Side-chain replacements in a minibinder for a YlbF family regulator

The target is a YlbF family regulator from Halanaerobium, or possibly one domain of it. The binding site is mostly helical, with nonpolar side chains interspersed among polar and often acidic ones. The binder has 85 residues and meets the site with its first and third helices. All structures and binding outcomes here are computed, and none is measured.

Target sequence: MTKVIKKAEKLGDALVDSEQFQEMVQAENTLDADKEASKLVEKVERLQHQIDADRANDELKKEMAELQKKIWSTPKTKQYLQKQQKFSKLMKKVNDVLMNAMQPDHAQSGHDHSGHGHAHNHDHGDHGCCSGGGGCC

Starting binder sequence: SEKEEIFRRYESAMQAAKRRARRRFRREGFPAGLAYIEENRDLRKRFMRLLAKVASPRELAEAALTDYLSFPLLIKSSRRELEAQ

In silico complex, binder last:
């Protein structure tokens, strides 16, 4: 248990020290310091709430499409989205590594010779949000 | 499709929550940032329940792991910035 937690802490350190994370944070700080660029992002968030409450309103959806075009044509918001995408890709790779290591076939063929047999225990996927995020409720 | 729309809404909501949390940490201090994360907990749980209805087990596990890691990373980064002052 202590060794697993120490490894998880080192992974967290590596993630926050990564170029992808640091560049995303720097782009967010730059965005946040620019009131007009920050207002664009806040407008997208407000409009999304309006769309969720009135999904039959095509004018709101048209307005969102125009706002998204402006978001992608505005340097600071575009930069942030691109850096966010780079970090998201890194996170997907980390998730893939962890998920593959916990697959029954990988664990079974790797080092699992302790008498669990050749059972493919795959229940980890059935409890996705429950075991990682605090439960299915 | 409905699945793609639910994932899109989830990802948008999580990015907004992370951005707002970071702004609270920087502008209003550590307690305000933590309070915002707690305020969003029920919404995040609701999205995870929606995803569980449409996502494959692997997709759900990936989303849950990403959510589980993202906010602690924000807290860790914010703490390092404070300690570097």
């Amino acid at each position: 248990m202590t060794k697993v937690i120490k490894k998880a802490e080192k992974l967290g350190d590596a993630l926050v020290d990564s170029e992808q994370f640091q560049e995303m944070v720097q782009a967010e700080n730059t965005l946040d310091a620019d009131k007009e660029a920050s207002k664009l992002v806040e407008k997208v968030e407000r409009l999304q709430h309006q769309i969720d409450a009135d999904r039959a309103n095509d004018e709101l959806k048209k307005e969102m499409a125009e706002l998204q075009k402006k978001i992608w044509s505005t340097p600071k918001t575009k930069q942030y989205l691109q850096k966010q995408q780079k970090f998201s890709k890194l996170m997907k790779k980390v998730n893939d590594v962890l998920m593959n290591a916990m697959q029954p076939d990988h664990a079974q063929s790797g080092h699992d010779h302790s008498g669990h047999g050749h059972a493919h225990n795959h229940d980890h996927g059935d409890h996705g949000c429950c075991s990682g995020g605090g439960g299915c409720c | 499709s409905e699945k793609e729309e639910i994932f899109r809404r989830y990802e948008s909501a999580m990015q907004a929550a992370k951005r707002r949390a970071r702004r609270r940490f920087r502008r209003e201090g550590f307690p305000a940032g933590l309070a915002y994360i707690e305020e969003n907990r029920d919404l995040r749980k609701r999205f995870m329940r929606l995803l569980a209805k449409v996502a494959s087990p692997r997709e759900l596990a990936e989303a849950a792991l990403t959510d589980y890691l993202s906010f602690p990373l924000l807290i860790k980064s914010s703490r390092r910035e404070l300690e570097a002052q």

Every replacement is in the binder. Each mutant is made from and compared with the baseline, the best design up to that point.

1. Binder L65, in helix 3, rests against target N95 and L98. What does L65->G do? Result: The mutant is predicted to bind worse, and the model cannot place it reliably. Glycine has no side chain and favors helices poorly, so with nothing else changed it probably leaves a gap or loosens the helix.

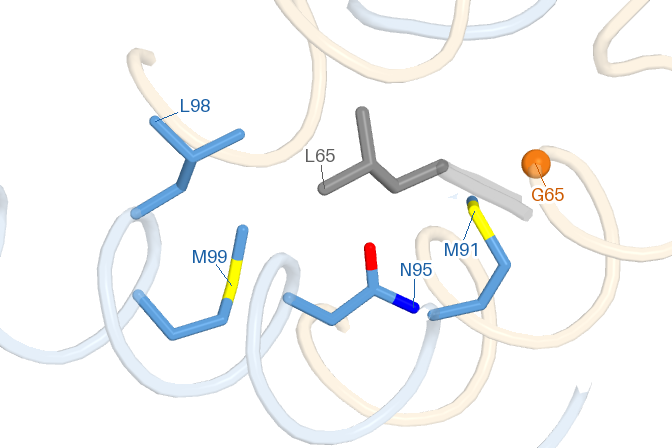
L65->G laid onto the baseline pose near target M91, N95, L98 and M99, with the old side chain gray, the new residue orange and the target's residues blue. Each close-up shows one of several predicted models, with close polar atoms joined by dashes; a bond that most other predictions lack is treated as absent in the text.

2. In helix 3, binder P57 has no lasting target contact, while R58 forms a salt bridge with target D96, touches M99 and hydrogen-bonds to N100. How do P57->H and R58->K fare together? Result: The pair ranks lower, with an uncertain binding position. Lysine keeps the charge but may not reproduce arginine's hydrogen bonding, though either replacement could be responsible.

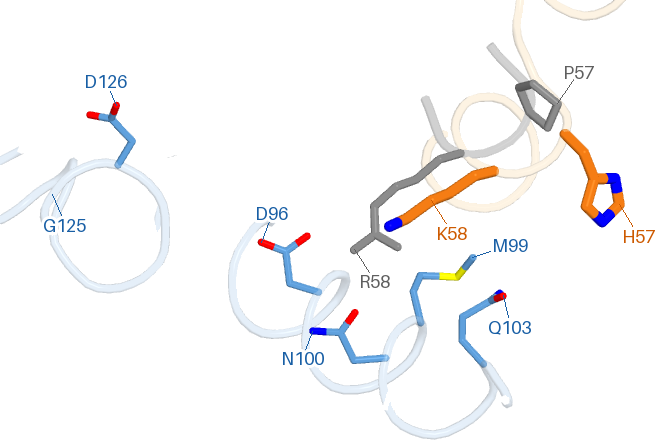
R58->K and P57->H, with target D96, M99, N100 and Q103.

3. Binder R80, in helix 3, forms salt bridges with target D13 and D17 and lies against V16. What follows from R80->D? Result: The replacement is predicted to be damaging, and no dependable pose emerges. A negative charge beside two aspartates would plausibly turn attraction into repulsion.

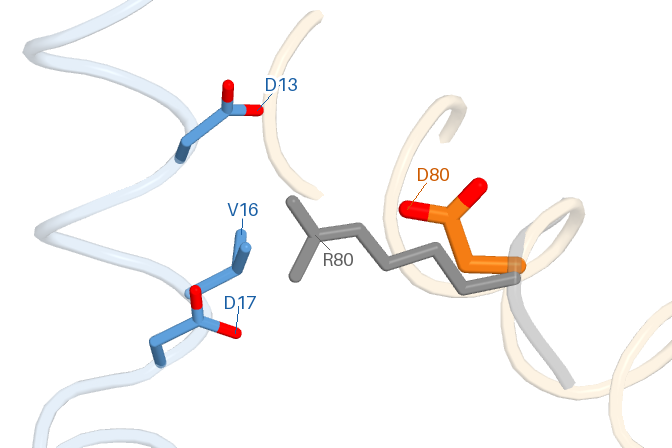
R80->D laid onto the baseline pose, with target D13, V16 and D17.

4. Binder Q15, in helix 1, touches and hydrogen-bonds to target Q84, while P72, in helix 3, has no consistent partner. What happens with Q15->V and P72->F? Result: The modelled interface improves, and this mutant becomes the baseline. V15 meets target G132, and F72 grazes target G12. The binder moves, bringing its S77 against target V16, while its R19, R23 and R26 each lose a salt bridge. These contacts hardly explain the gain. Removing proline may steady helix 3, but neither replacement is tested alone.

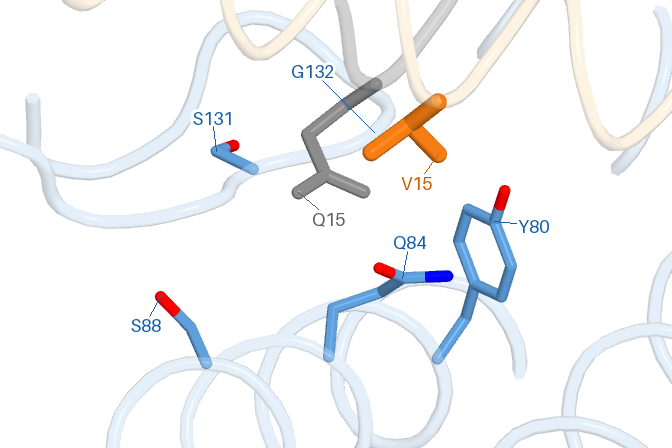
Q15->V, with target Y80, Q84, S88 and G132.

5. Binder R22, in helix 1, forms a salt bridge with target E28. What is the effect of R22->Y? Result: Predicted binding is far worse, and the binder's placement becomes unreliable. Tyrosine has no charge to pair with the glutamate, and its rigid ring may fit poorly where a flexible chain lay.

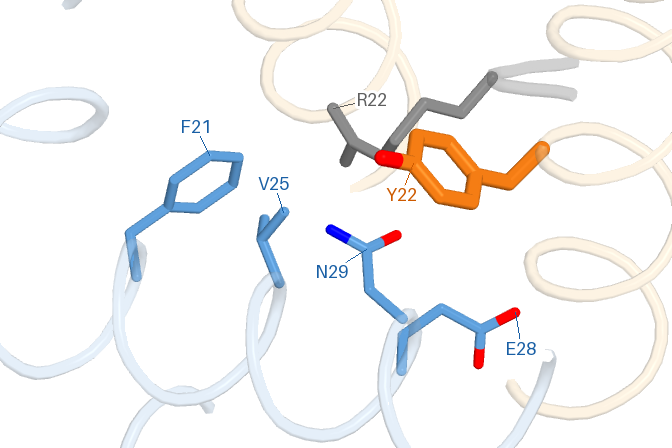
R22->Y, with target F21, V25, E28 and N29.

6. Binder R23, in helix 1, only brushes target D32. How does R23->S compare? Result: It ranks lower. S23 has no lasting contact, and the binder shifts, its R9 losing both packing and a salt bridge with target D52. The old contact seems too faint to explain this, although positive charge near an acidic surface may help at a distance.

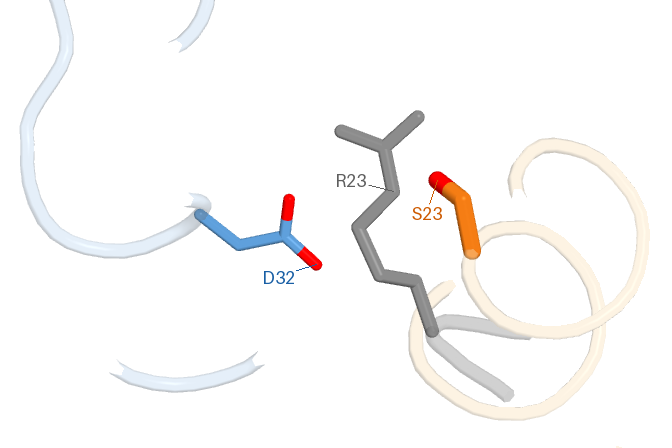
R23->S, with target D32.

7. In helix 1, binder E5, R9, R19 and R22 form salt bridges with target R55, D52, D32 and E28, respectively. R9 also lies against D52, and R19 against E28. What comes of E5->Q, R9->A, R19->F and R22->P together? Result: The modelled interface deteriorates sharply, leaving no trustworthy pose. All these charge pairs become impossible, and proline can break a helix, but the blame cannot be divided.

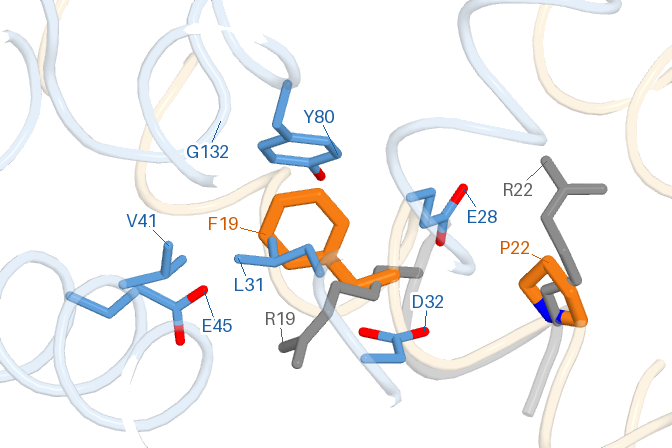
R19->F and R22->P laid onto the baseline pose, with target E28, D32, V41, E45 and Y80.

8. Binder K76, in helix 3, lies along target G12, D13 and V16 and forms a salt bridge with D13. What does K76->T do? Result: It is predicted to be severely damaging, and the model finds no convincing placement. Short, neutral threonine probably supplies neither lysine's charge pairing nor the packing of its long stem.

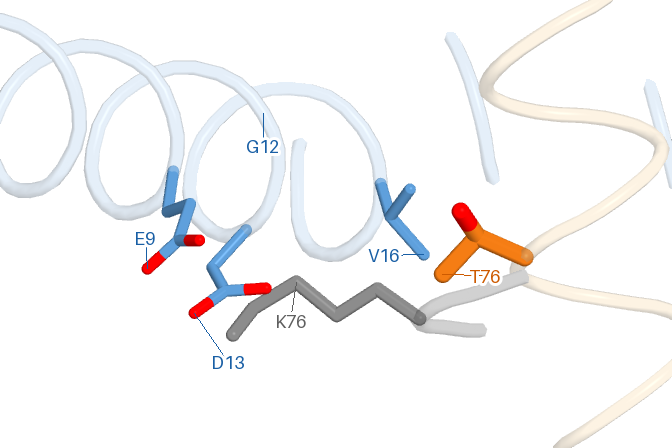
K76->T, with target E9, G12, D13 and V16.

9. With binder K76 still contacting target G12, D13 and V16, how does K76->Y fare? Result: This mutant is predicted to bind worse. Y76 covers the same residues and hydrogen-bonds to D13. As the binder moves, its R23 and R26 gain contacts with target D32, while its R9, L65 and L73 each lose some packing. The loss is smaller than with threonine, suggesting that reach recovers part of lysine's contribution and that charge also matters.

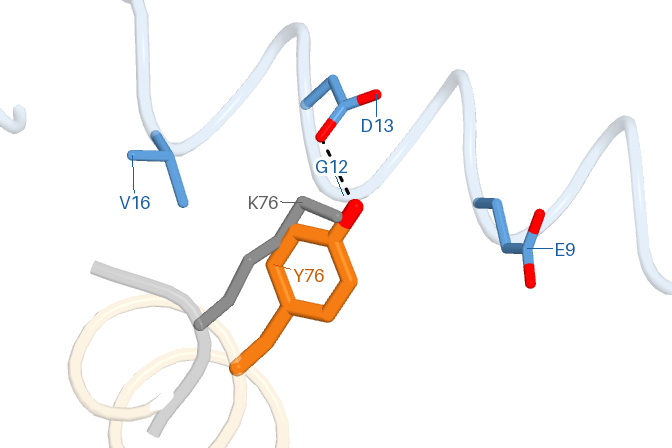
K76->Y, with target E9, G12, D13 and V16.

10. Binder E81, in helix 3, makes glancing contact with target V25. What follows from E81->N? Result: The replacement is predicted to be tolerated, ranking about level, and the baseline stays. N81 has no regular partner. After a shift, binder R19 touches target Y80 and binder R26 pairs with target D32. Position 81 appears peripheral.

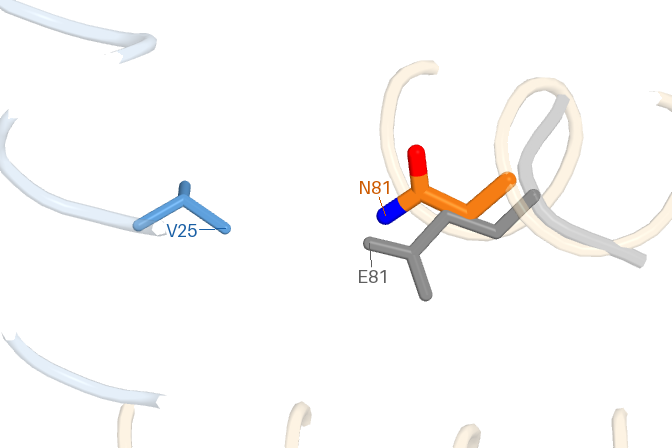
E81->N, with target V25.

11. Binder E62, in helix 3, touches target M99 and sits near the like charge of D96. What is the effect of E62->S? Result: It is predicted to be advantageous and joins the baseline. S62 hydrogen-bonds to target N95, including through the backbone. The binder adjusts, its R23 gaining packing with target D32 and its R9 losing packing with target D52. Serine probably helps by removing repulsion and supplying a small polar partner for N95.

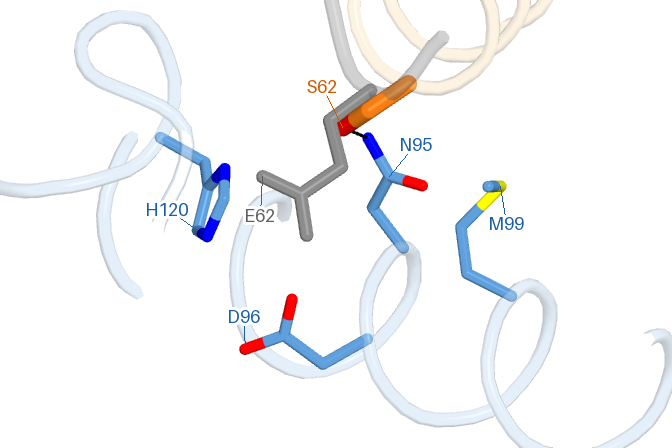
E62->S, with target N95, D96 and M99.

12. Binder S70, in helix 3, just reaches target M91. What happens with S70->F? Result: The mutant ranks lower. F70 lies against target M24 and F87, and the binder shifts, rearranging the contacts of its R9, R22 and R26. The contacts do not explain the loss, since the ring finds suitable nonpolar partners. Its bulk may be hard to accommodate among the existing side chains.

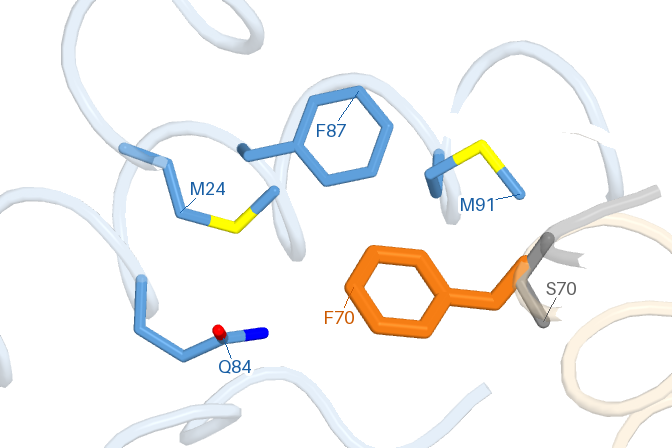
S70->F, with target M24, Q84, F87 and M91.

13. Binder R22 now touches target V25, and binder K76 forms salt bridges with target E9 and D13 while lying along G12, D13 and V16. How do R22->Y and K76->T fare together? Result: They are predicted to be highly damaging, and the pose is uncertain. Each ranked far lower alone on the previous baseline, probably through the same loss of long, positive side chains.

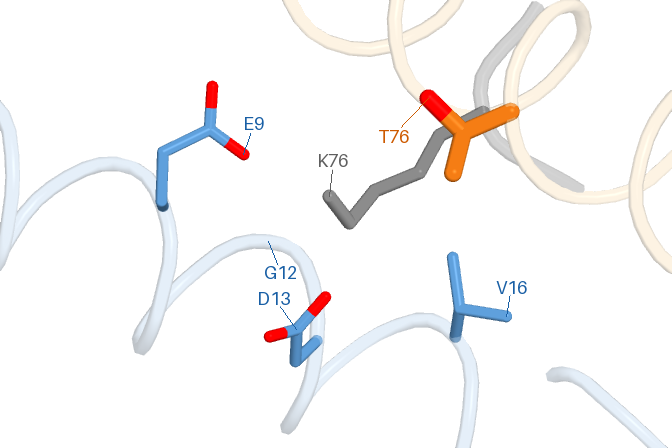
K76->T laid onto the baseline pose, with target E9, G12, D13 and V16.

14. Binder L65 now rests against target N95, L98 and M99. What does L65->G do in this setting? Result: The mutant ranks far lower and cannot be positioned with confidence. This baseline seems to depend on leucine's packing or helix support, and nothing is added to compensate.

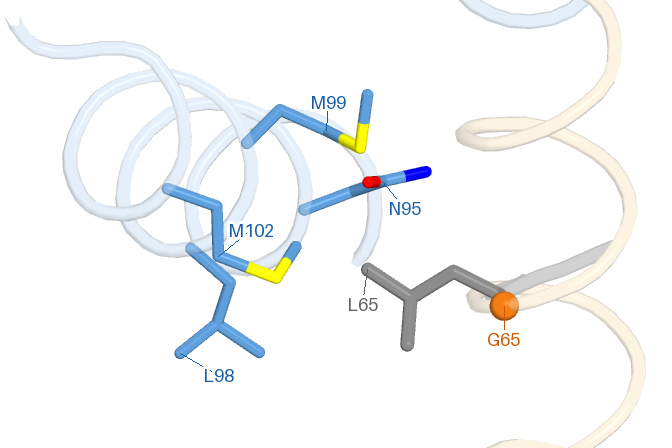
L65->G laid onto the baseline pose, with target N95, L98, M99 and M102.

15. Binder E11 has no lasting contact, R20 grazes target E45, R22 touches target V25, and K76 keeps its salt bridges with target E9 and D13. What comes of E11->L, R20->M, R22->K and K76->D? Result: Predicted binding is worse. The binder adopts a different pose, with L11 against target W72, L81, Q84 and Q85, and M20 against target E42 and E45. Binder K22 pairs with target E28, while D76 has no stable partner. Aspartate seems ill suited to the acidic patch that lysine occupied, but its effect is not isolated.

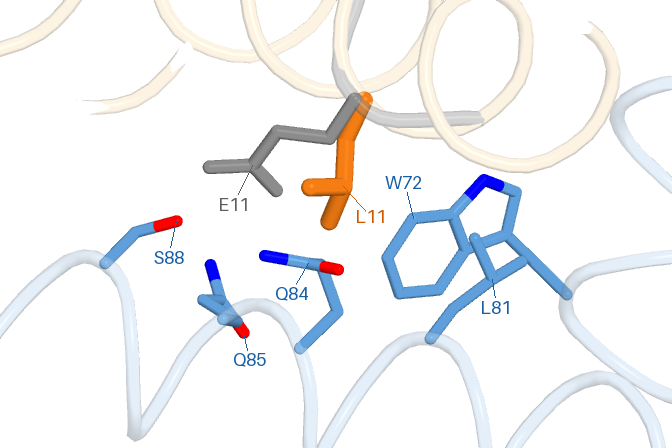
E11->L, with the old binder laid onto the new pose, near target W72, L81, Q84 and Q85.

16. Binder R8 brushes target Q48, and binder L65 rests against target N95, L98 and M99. Binder S70 just reaches target M91, and binder L73 contacts target G12, L15 and M91. What happens with R8->S, L65->G, S70->F and L73->A? Result: The modelled interface improves greatly, and this mutant becomes the baseline. F70 nestles among target M24, Q84, F87, S88 and M91, while A73 meets target L15, F21 and F87. S8 has no lasting contact, and G65 only skims target N95. As the binder shifts, its V15 and K18 engage target Q84 and its R19 reaches target Y80, while its R19, R23 and S62 each lose a contact. L65->G and S70->F each ranked lower alone, so their effects depend on context. Smaller residues at 65 and 73 may let helix 3 settle so that the ring fits, but no single replacement can be credited.

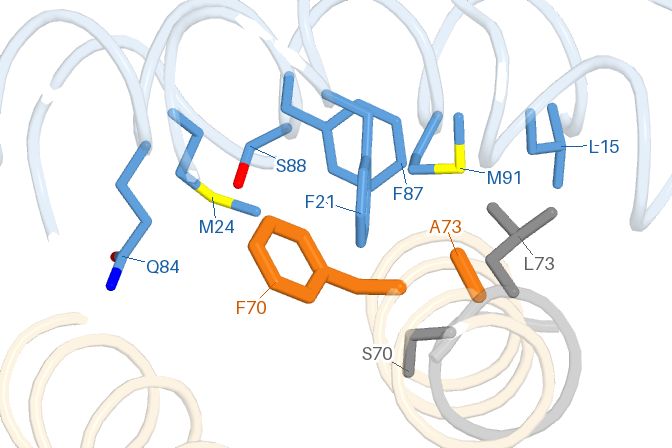
L73->A and S70->F, with target L15, F21, M24, F87 and M91.

Mutant 16 is the best design overall, with a confidently modelled interface and far better predicted binding than the start. It carries R8->S, Q15->V, E62->S, L65->G, S70->F, P72->F and L73->A.

Final binder sequence: SEKEEIFSRYESAMVAAKRRARRRFRREGFPAGLAYIEENRDLRKRFMRLLAKVASPRELASAAGTDYLFFFALIKSSRRELEAQ

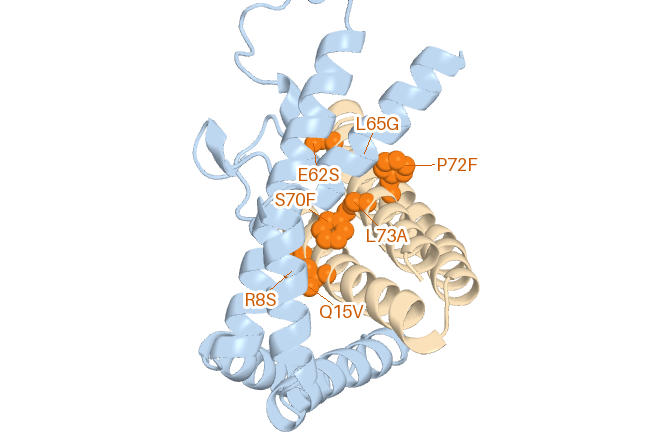
The final complex, with the target pale blue, the binder pale orange and side chains that differ from the start as orange spheres.

The predictions favor a nonpolar center on binder helix 3, with L69, F70, F72, A73 and L74 covering the target surface around L15, F21, M24, F87 and M91. They support F70 in the company of G65, A73 and S8, and disfavor introducing F70 or G65 alone.

Around that center, they favor long, positive binder side chains: K76 and R80 beside target D13 and D17, and R22 beside target E28. Binder R19, R20, R23 and R26 add salt bridges along the same acidic stretch as R22, though only R23 is tested alone. At binder position 62, small, neutral serine suits target N95 and D96 better than glutamate does. The choices to avoid, according to the predictions, are negative charges facing the target's acidic patches, neutral replacements for binder R22, R23 or K76, and changes of size in the center without regard to neighboring residues.